# Walking a nanobody across a RelE-family toxin

The target is a type II toxin-antitoxin system mRNA interferase toxin of the RelE/StbE family, from Nitrososphaerota.

Target sequence: MEKYRIQVARRFEKDFRTLDWEMKRRADSIIRRLEAEPFIGKPLRGELKGKRSLRIGNYRIIYVIDEKNRIITLLTIRPRRTAYR

Starting nanobody, numbered sequentially along the chain: QVQLVESGGGLVQAGGSLRLACIASGRTSGVTAMAWFRQAPGKEREFVAAIPWLLGAPYYGESVKGRFTISRDNAKNTVYLQMNRLKPEDTAVYFCAALTEGASVKTASLEGVFWGQGTQVTVSS

Co-folded model of the target and the binder:
């Protein structure tokens, strides 16, 4: 078994419910990729060190990886902040 | 290419229940959601329900909301449609569908949809 298991934090669950259907479907598809490719998100720094960010259109998913237990925890999905672009 | 096999259709009296199943096999990369559609004779294919590939959060057509439930077993690559309080107007061929990024149930765009062969559901009065 090489796939990681997905766990969903309460904040992520709330955020996900607010998405429209097409964004829900798109986010679900990207999350499915994480099961096989957990490291495709960008590592974050500073106060978010140890977390990763994965972009989906105007949103990003923040998540953490537990490599030892092969678990990914989805923390939040929120609008991507754009500065200058 | 993804292959879809439906089962569970049949004849049932009004007020009864049926559970349809759809097993997906073959290449499922690119599939973003599973769905059910139905088509009664002489009518256009009608959206019934859809569910994202991995997480819950189903979406239902108005005519079935509250009576039908779509669910998924990821380990078996199987999607289910639990149909309760069936009515004669639910009589149709029910099609399992695998939706890719190009498909949209909102705009009735059916490009990027892979279809099963369908299973007949007949509801007698």

Every structure and outcome below is a structure prediction model's view of the interface, not a laboratory result.

## Step 1: Thr28Trp and Leu54Trp

Together, these two substitutions were predicted to destabilize the complex, so the starting design remained the incumbent. In the first binding loop (CDR1), Thr28 gave a backbone hydrogen bond to the target's Arg32. In the second (CDR2), Leu54 gave a backbone hydrogen bond to the target's Asp28 and lay against its Ile31 and Glu35. The model could not place either tryptophan reliably, so the contacts do not explain the loss.

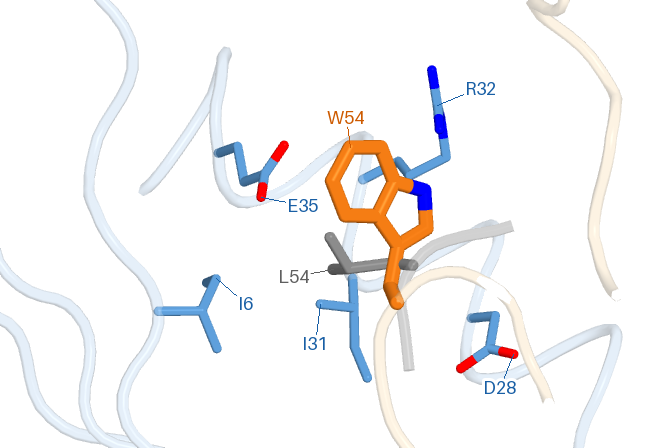
Leu54Trp in close-up, with the old side chain in gray, the new one in orange and the target's Ile6, Asp28, Ile31, Arg32 and Glu35 in blue. These views use one predicted model apiece and draw its polar contacts as dashes; some don't hold up in repeat predictions, and the text doesn't count them.

## Step 2: Gly30Ser and Thr100Ile

This pair was predicted to stabilize the complex, and both substitutions were carried forward. Gly30, in CDR1, had made no steady contact, and Ser30 only grazed the target's Arg32. Thr100, in the third loop (CDR3), gave a backbone hydrogen bond to the target's Arg25, and Ile100 kept it. With so little changed at the interface, the contacts do not account for the gain.

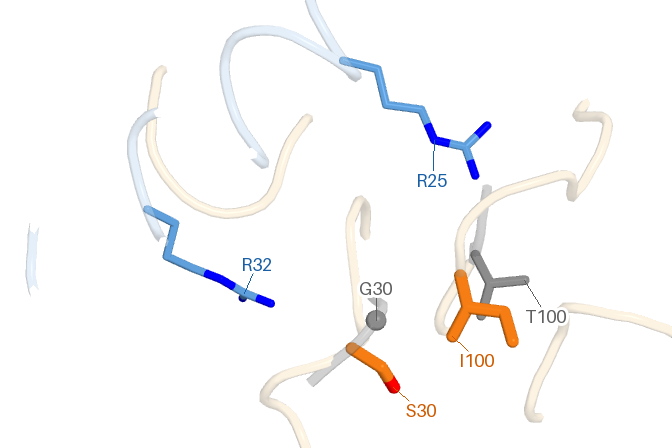
Thr100Ile and Gly30Ser, shown with the target's Arg25 and Arg32.

## Step 3: Val31Thr, Pro52Thr and Tyr59Phe

The three substitutions were predicted to stabilize the complex by a large margin, and all became part of the incumbent. In CDR1, Thr31 kept the backbone hydrogen bond to the target's Arg32 that Val31 had made. In CDR2, Phe59 still lay against the target's Trp21, as Tyr59 had. The clearest change was at position 52: Thr52 held proline's contacts with the target's Trp21, Arg25 and Asp28 and added a side-chain hydrogen bond to Asp28. A small polar side chain probably suits that acidic neighbor, though the step does not separate the three effects.

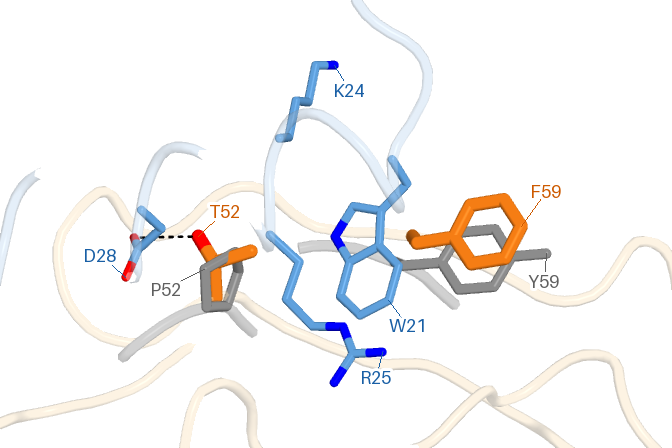
Pro52Thr and Tyr59Phe, shown with the target's Trp21, Lys24, Arg25 and Asp28.

## Step 4: Leu54Thr, Leu55Gly and Leu99Ile

This combination was predicted to destabilize the complex strongly, and the incumbent stood. Thr54 kept the backbone hydrogen bond to the target's Asp28 and added one from its side chain, but lost Leu54's contact with Ile31. Leu55 had rested on the target's Phe16 and hydrogen-bonded to Asp28 through its backbone; Gly55 did neither steadily. Ile99, in CDR3, kept a slight touch on Arg25 but not on Trp21. Loss of greasy side chains from CDR2 probably contributed.

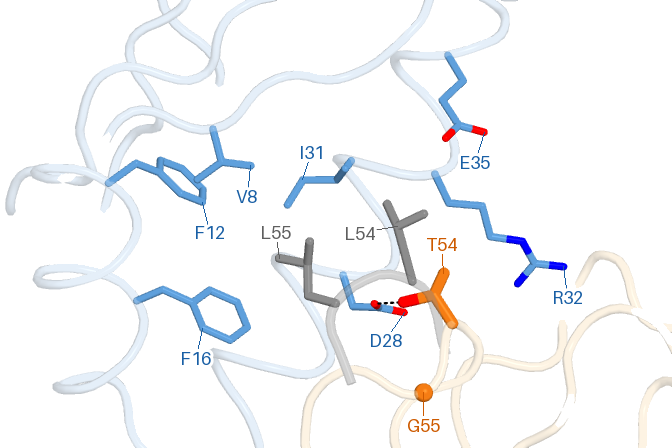
Leu54Thr and Leu55Gly, shown with the target's Val8, Phe12, Phe16, Asp28, Ile31, Arg32 and Glu35.

## Step 5: Ser30Gln, Thr32Tyr and Ala50Phe

These substitutions were predicted to destabilize the complex strongly, so none was kept. Ser30 had only brushed the target's Arg32. Thr32, also in CDR1, had hydrogen-bonded to the target's Arg25 and rested against it, while Ala50, in CDR2, sat against Trp21. All three replacements are larger, and the model gave no dependable placement for any of them. Crowding is possible, but the contacts cannot confirm it.

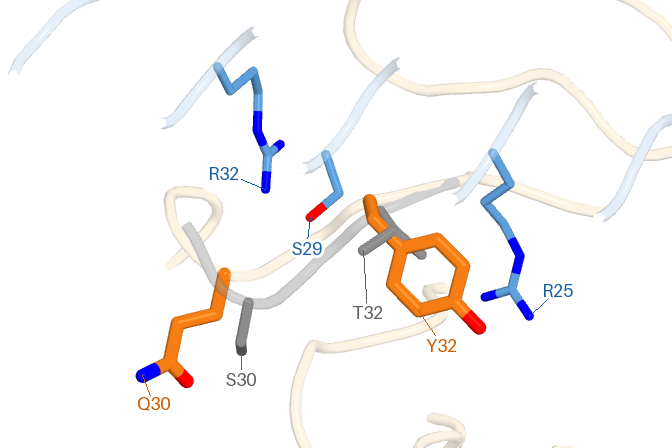
Thr32Tyr and Ser30Gln, laid onto the earlier design's pose, with the target's Arg25, Ser29 and Arg32.

## Step 6: Leu54Lys, Phe59Ile and Val105Lys

The trio was predicted to destabilize the complex, leaving the incumbent unchanged. Lys54 kept the backbone hydrogen bond to the target's Asp28 and formed a salt bridge with Glu35, but gave up Leu54's contact with Ile31. Ile59 still lay against Trp21. In CDR3, Lys105 left Trp21, where Val105 had rested, and moved beside the target's Glu22. The new charge pairing apparently did not repay what was lost, although the blame cannot be divided.

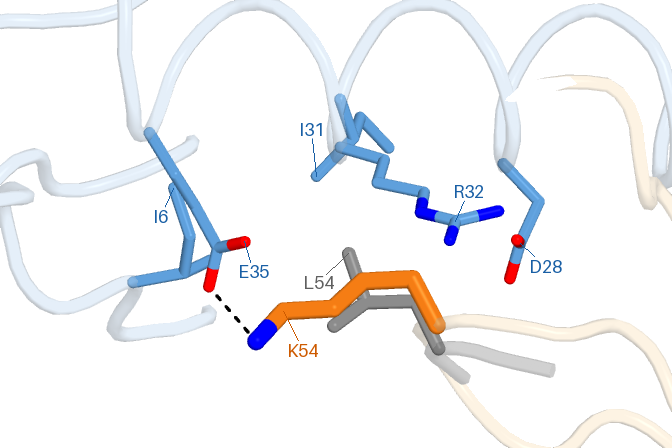
Leu54Lys, shown with the target's Ile6, Asp28, Ile31, Arg32 and Glu35.

## Step 7: Thr32Asn, Ala33Val and Leu54Ala

As a group, these were predicted to destabilize the complex by a wide margin, and the incumbent held. Asn32 lost the hydrogen bond to the target's Arg25 and touched its surroundings only lightly. Val33, in CDR1, stayed against Arg25 but lost Ala33's contact with Trp21. Ala54 kept its backbone hydrogen bond to Asp28 but no longer reached Ile31, plausibly because its side chain is so short.

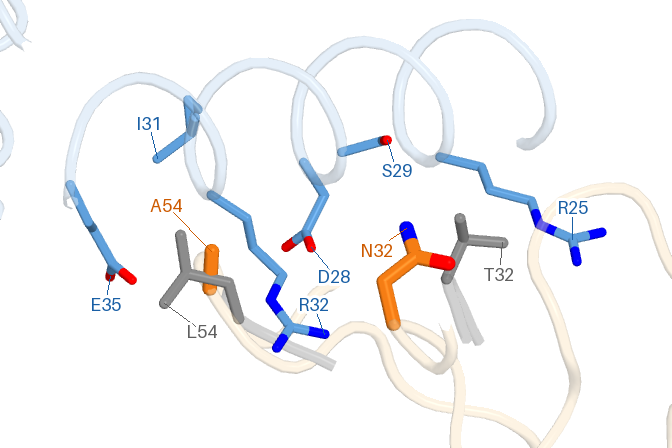
Leu54Ala and Thr32Asn, shown with the target's Arg25, Asp28, Ser29, Ile31, Arg32 and Glu35.

## Step 8: Thr31Val, Thr52Leu and Phe59Tyr

This set was predicted to destabilize the complex, and the incumbent kept its threonines and phenylalanine. Val31 preserved the backbone hydrogen bond to the target's Arg32, and Tyr59 remained against Trp21. Leu52 touched more of the target than Thr52 had, adding Phe16 and Lys24, yet lost the side-chain hydrogen bond to Asp28. Leucine cannot make such a bond, which may be part of the cost.

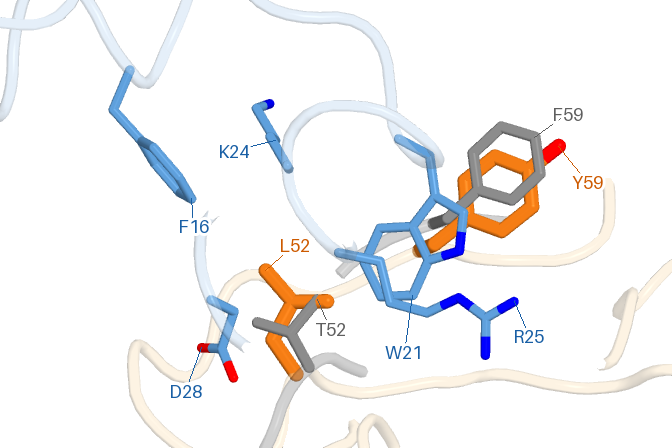
Thr52Leu and Phe59Tyr, shown with the target's Phe16, Trp21, Lys24, Arg25 and Asp28.

## Step 9: Ala50Leu and Leu54Val

The two CDR2 substitutions were predicted to destabilize the complex, so neither was adopted. Leu50 still rested against the target's Trp21, but neighboring Ala33 lost its own contact there. Val54 kept the backbone hydrogen bond to Asp28 and the contact with Arg32, but not the one with Ile31. Valine is greasy but shorter than leucine, so reach may matter at position 54.

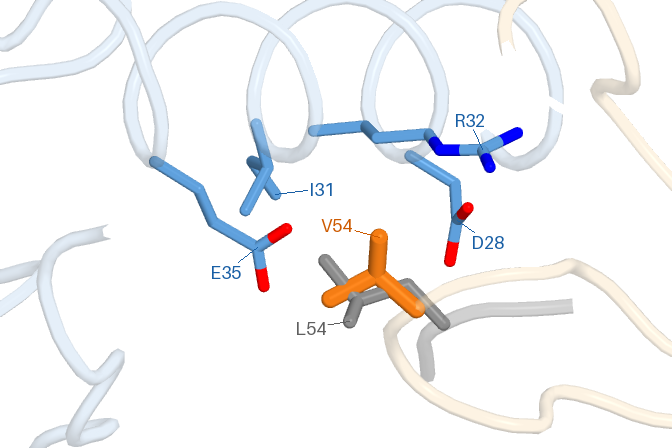
Leu54Val, shown with the target's Asp28, Ile31, Arg32 and Glu35.

## Step 10: Leu55Phe and Ile100Thr

This pair was predicted to stabilize the complex, and both substitutions entered the incumbent. Phe55 kept Leu55's backbone hydrogen bond to the target's Asp28 while spreading its contacts from Phe16 alone to Val8, Phe12, Phe16, Asp28 and Ile31. A larger, aromatic side chain probably suits this greasy patch. Thr100 restored the starting residue and kept the same backbone hydrogen bond to Arg25, so its share of the gain is unclear.

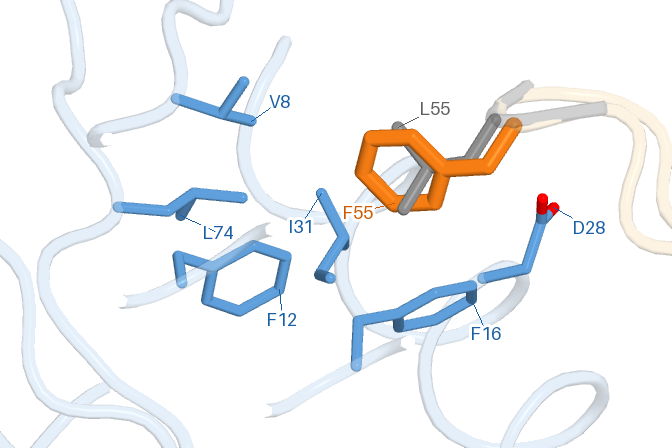
Leu55Phe, shown with the target's Val8, Phe12, Phe16, Asp28, Ile31 and Leu74.

## Step 11: Ala57Ser and Thr107Ser

Here the complex was predicted to be neither stabilized nor destabilized appreciably, and the incumbent was retained. Ser57, in CDR2, kept the backbone hydrogen bond to the target's Trp21 and the contact with Lys24, but lost Ala57's contact with Phe16. Position 107, in CDR3, touched nothing steadily before or after. The small change in contacts fits the small change in outcome.

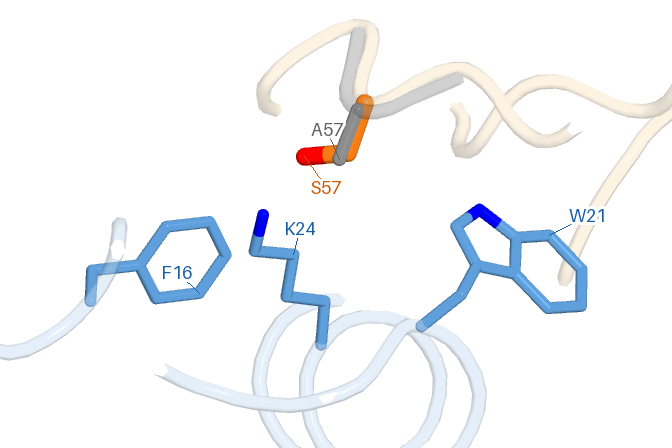
Ala57Ser, shown with the target's Phe16, Trp21 and Lys24.

## Step 12: Thr28Ile, Ala57Ser and Ala108Gly

The three together were predicted to stabilize the complex, and all were carried forward. Ile28 made slight contact with the target's Arg32, where Thr28 had made none that was steady. Ser57 again exchanged the Phe16 contact for nothing new, keeping those with Trp21 and Lys24. Gly108, in CDR3, stood clear of the target, as Ala108 had. These contacts do not explain the gain or show which substitution supplied it.

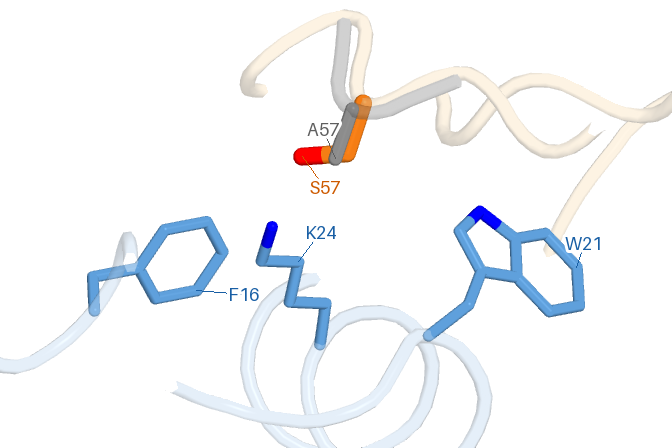
Ala57Ser in the new combination, shown with the target's Phe16, Trp21 and Lys24.

## Step 13: Thr52His and Phe55Trp

Both substitutions enlarged CDR2 side chains, and together they were predicted to destabilize the complex strongly; the incumbent stayed. Thr52 had bonded to the target's Asp28 and rested on Trp21 and Arg25, while Phe55 covered Val8, Phe16 and Ile31. Neither His52 nor Trp55 could be placed reliably, so no contact-based reason is available.

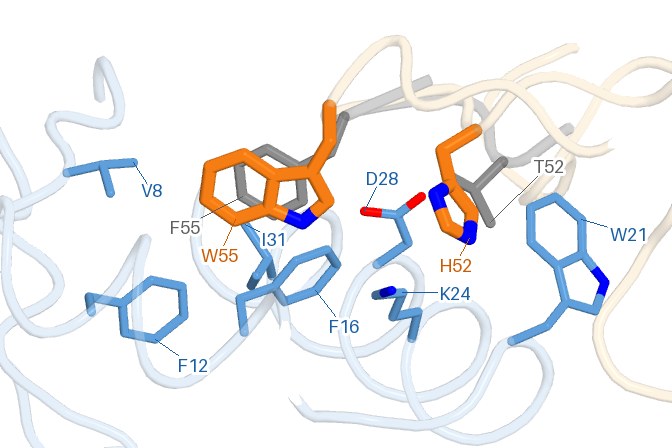
Phe55Trp and Thr52His, shown with the target's Val8, Phe12, Phe16, Trp21, Lys24, Asp28 and Ile31.

## Step 14: Thr32Ser, Ser57Asp and Val105Trp

The combination was predicted to destabilize the complex, and the incumbent was unchanged. Ser32 kept its hydrogen bond to the target's Arg25 but lost contact with Ser29. Asp57 retained Ser57's contacts but brought a negative charge near the target's Asp28, a likely source of repulsion. Trp105 stayed against Trp21 and replaced a backbone hydrogen bond to Glu22 with one from its side chain.

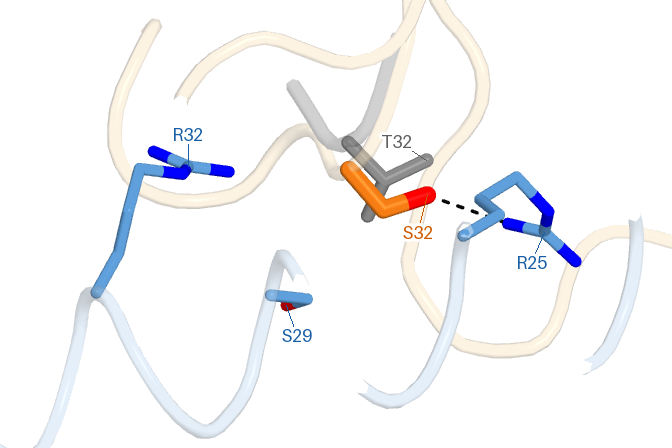
Thr32Ser, shown with the target's Arg25, Ser29 and Arg32.

## Step 15: Thr32Asn and Thr52Ser

This pair was predicted to destabilize the complex strongly, so both threonines remained. Asn32 hydrogen-bonded to the target's Arg25 and Ser29, yet that did not rescue the design. Ser52 kept the hydrogen bond to Asp28 but lost Thr52's contacts with Trp21 and Arg25. Serine lacks threonine's methyl group, which may explain the thinner contact.

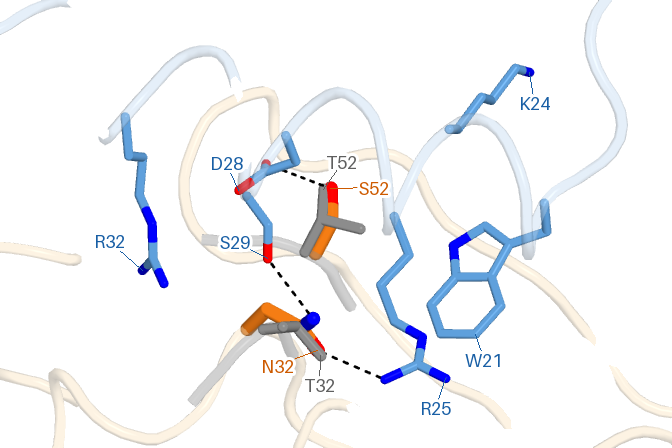
Thr32Asn and Thr52Ser, shown with the target's Trp21, Lys24, Arg25, Asp28, Ser29 and Arg32.

## Step 16: Phe55Tyr and Ser57Pro

Together these were predicted to destabilize the complex strongly, and the incumbent stood. Tyr55 kept the backbone hydrogen bond to the target's Asp28 and the contact with Ile31, but left Val8 and Phe16 for Ile6. Its added hydroxyl may be unwelcome among greasy residues. Pro57 preserved Ser57's listed contacts, so they reveal no fault there.

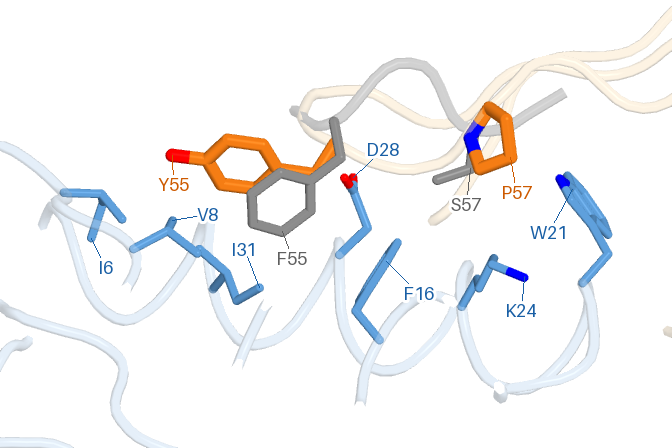
Phe55Tyr and Ser57Pro, shown with the target's Ile6, Val8, Phe16, Trp21, Lys24, Asp28 and Ile31.

## Step 17: Thr31Trp and Ala103Glu

The pair was predicted to destabilize the complex by a large margin and was not kept. Trp31 preserved the backbone hydrogen bond to the target's Arg32, and Glu103, in CDR3, preserved the one to Arg25. Glutamate's charge could in principle suit an arginine, but no salt bridge appeared. The contacts leave the loss unexplained.

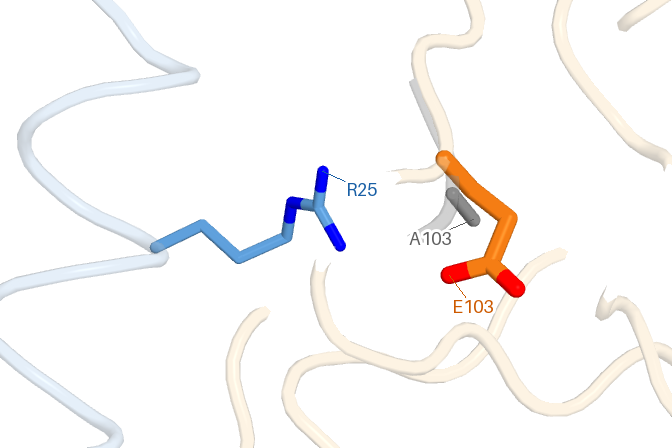
Ala103Glu, shown with the target's Arg25.

## Step 18: Ser29Gly and Leu99Tyr

These substitutions were predicted to destabilize the complex strongly, leaving the incumbent as it was. Gly29, in CDR1, gained a backbone hydrogen bond to the target's Arg32, which Ser29 had only grazed. Tyr99 lost Leu99's light touches on Trp21 and Arg25. That seems a small loss for so large an effect, and the contacts do not settle the cause.

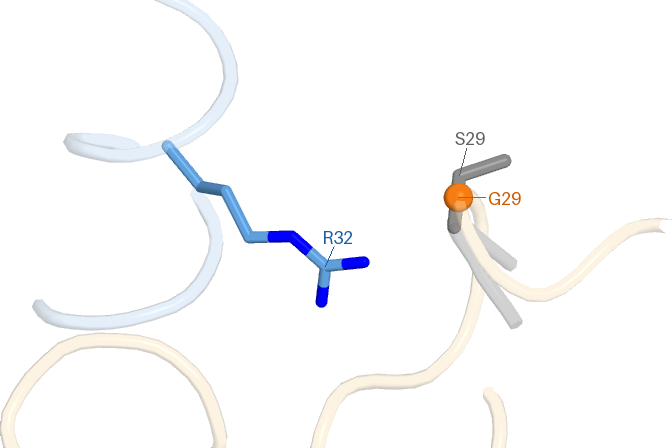
Ser29Gly, shown with the target's Arg32.

## Step 19: Leu54Lys and Leu99Trp

This pair was predicted to destabilize the complex strongly, and the incumbent was kept. Lys54 again formed a salt bridge with the target's Glu35 and held its backbone hydrogen bond to Asp28, but again lost Ile31. Trp99 touched Arg25 only lightly and Trp21 not at all. Giving up a greasy contact for a charged one may be a poor exchange here, though Trp99 could share the blame.

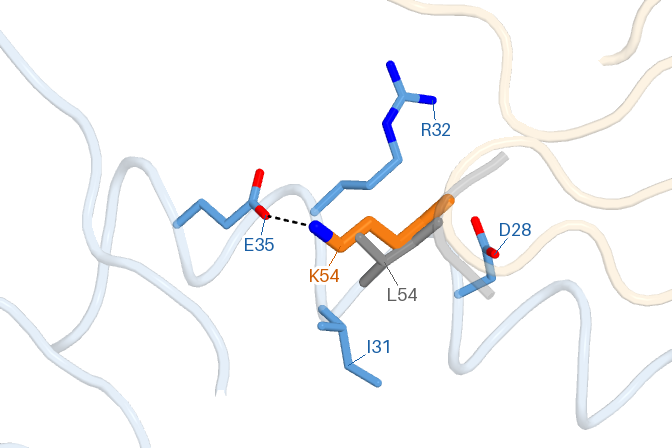
Leu54Lys, shown with the target's Asp28, Ile31, Arg32 and Glu35.

## The final design

The overall best was the incumbent set in step 12, predicted to be far more stable in complex than the start. It carries Thr28Ile, Gly30Ser, Val31Thr, Pro52Thr, Leu55Phe, Ala57Ser, Tyr59Phe and Ala108Gly.

Final sequence: QVQLVESGGGLVQAGGSLRLACIASGRISSTTAMAWFRQAPGKEREFVAAITWLFGSPFYGESVKGRFTISRDNAKNTVYLQMNRLKPEDTAVYFCAALTEGASVKTGSLEGVFWGQGTQVTVSS

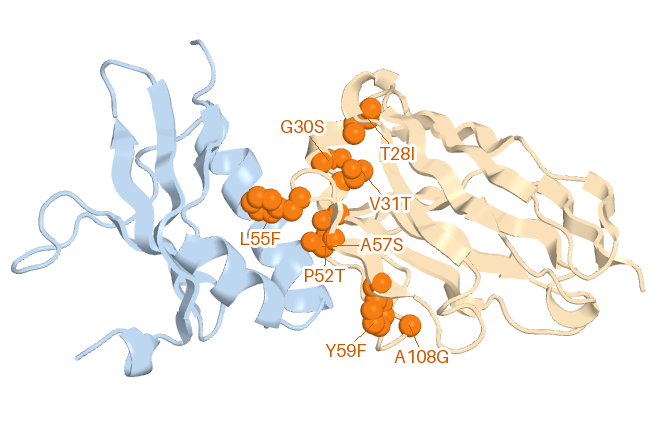
The whole final complex, with the target in pale blue, the binder in pale orange and the side chains that differ from the start as orange spheres.

## What this target wants from a binder

The predictions favor a CDR2 that combines greasy reach with one well-placed polar group. At position 55, they favor phenylalanine against the target's Val8, Phe16 and Ile31; glycine, tyrosine and tryptophan all appeared in losing combinations. At 54, they favor leucine. Threonine, lysine, alanine and valine each lost the Ile31 contact, and even a salt bridge to Glu35 did not compensate.

Position 52 favors threonine, which both bonds to the target's Asp28 and rests on Trp21 and Arg25. Leucine lost the bond, serine lost much of the contact, and histidine could not be placed. At 57, small serine is tolerated, while aspartate risks repulsion from Asp28. Phenylalanine at 59 belongs to the favored set, but its contact alone does not distinguish it from tyrosine or isoleucine.

In CDR1, the predictions favor Thr32 beside the target's Arg25, and small Ala33 near Trp21. Small Ala50, in CDR2, also suits Trp21. Backbone hydrogen bonds from positions 31, 100 and 103 help hold Arg32 and Arg25, but keeping them did not guarantee a good outcome. In CDR3, Val105 against Trp21 is favored over lysine or tryptophan.

The main things to avoid are bulky replacements at tight positions, shortened or charged side chains at 54, and added negative charge near Asp28. Most substitutions were tested in groups, so these are preferences to test singly, not settled rules.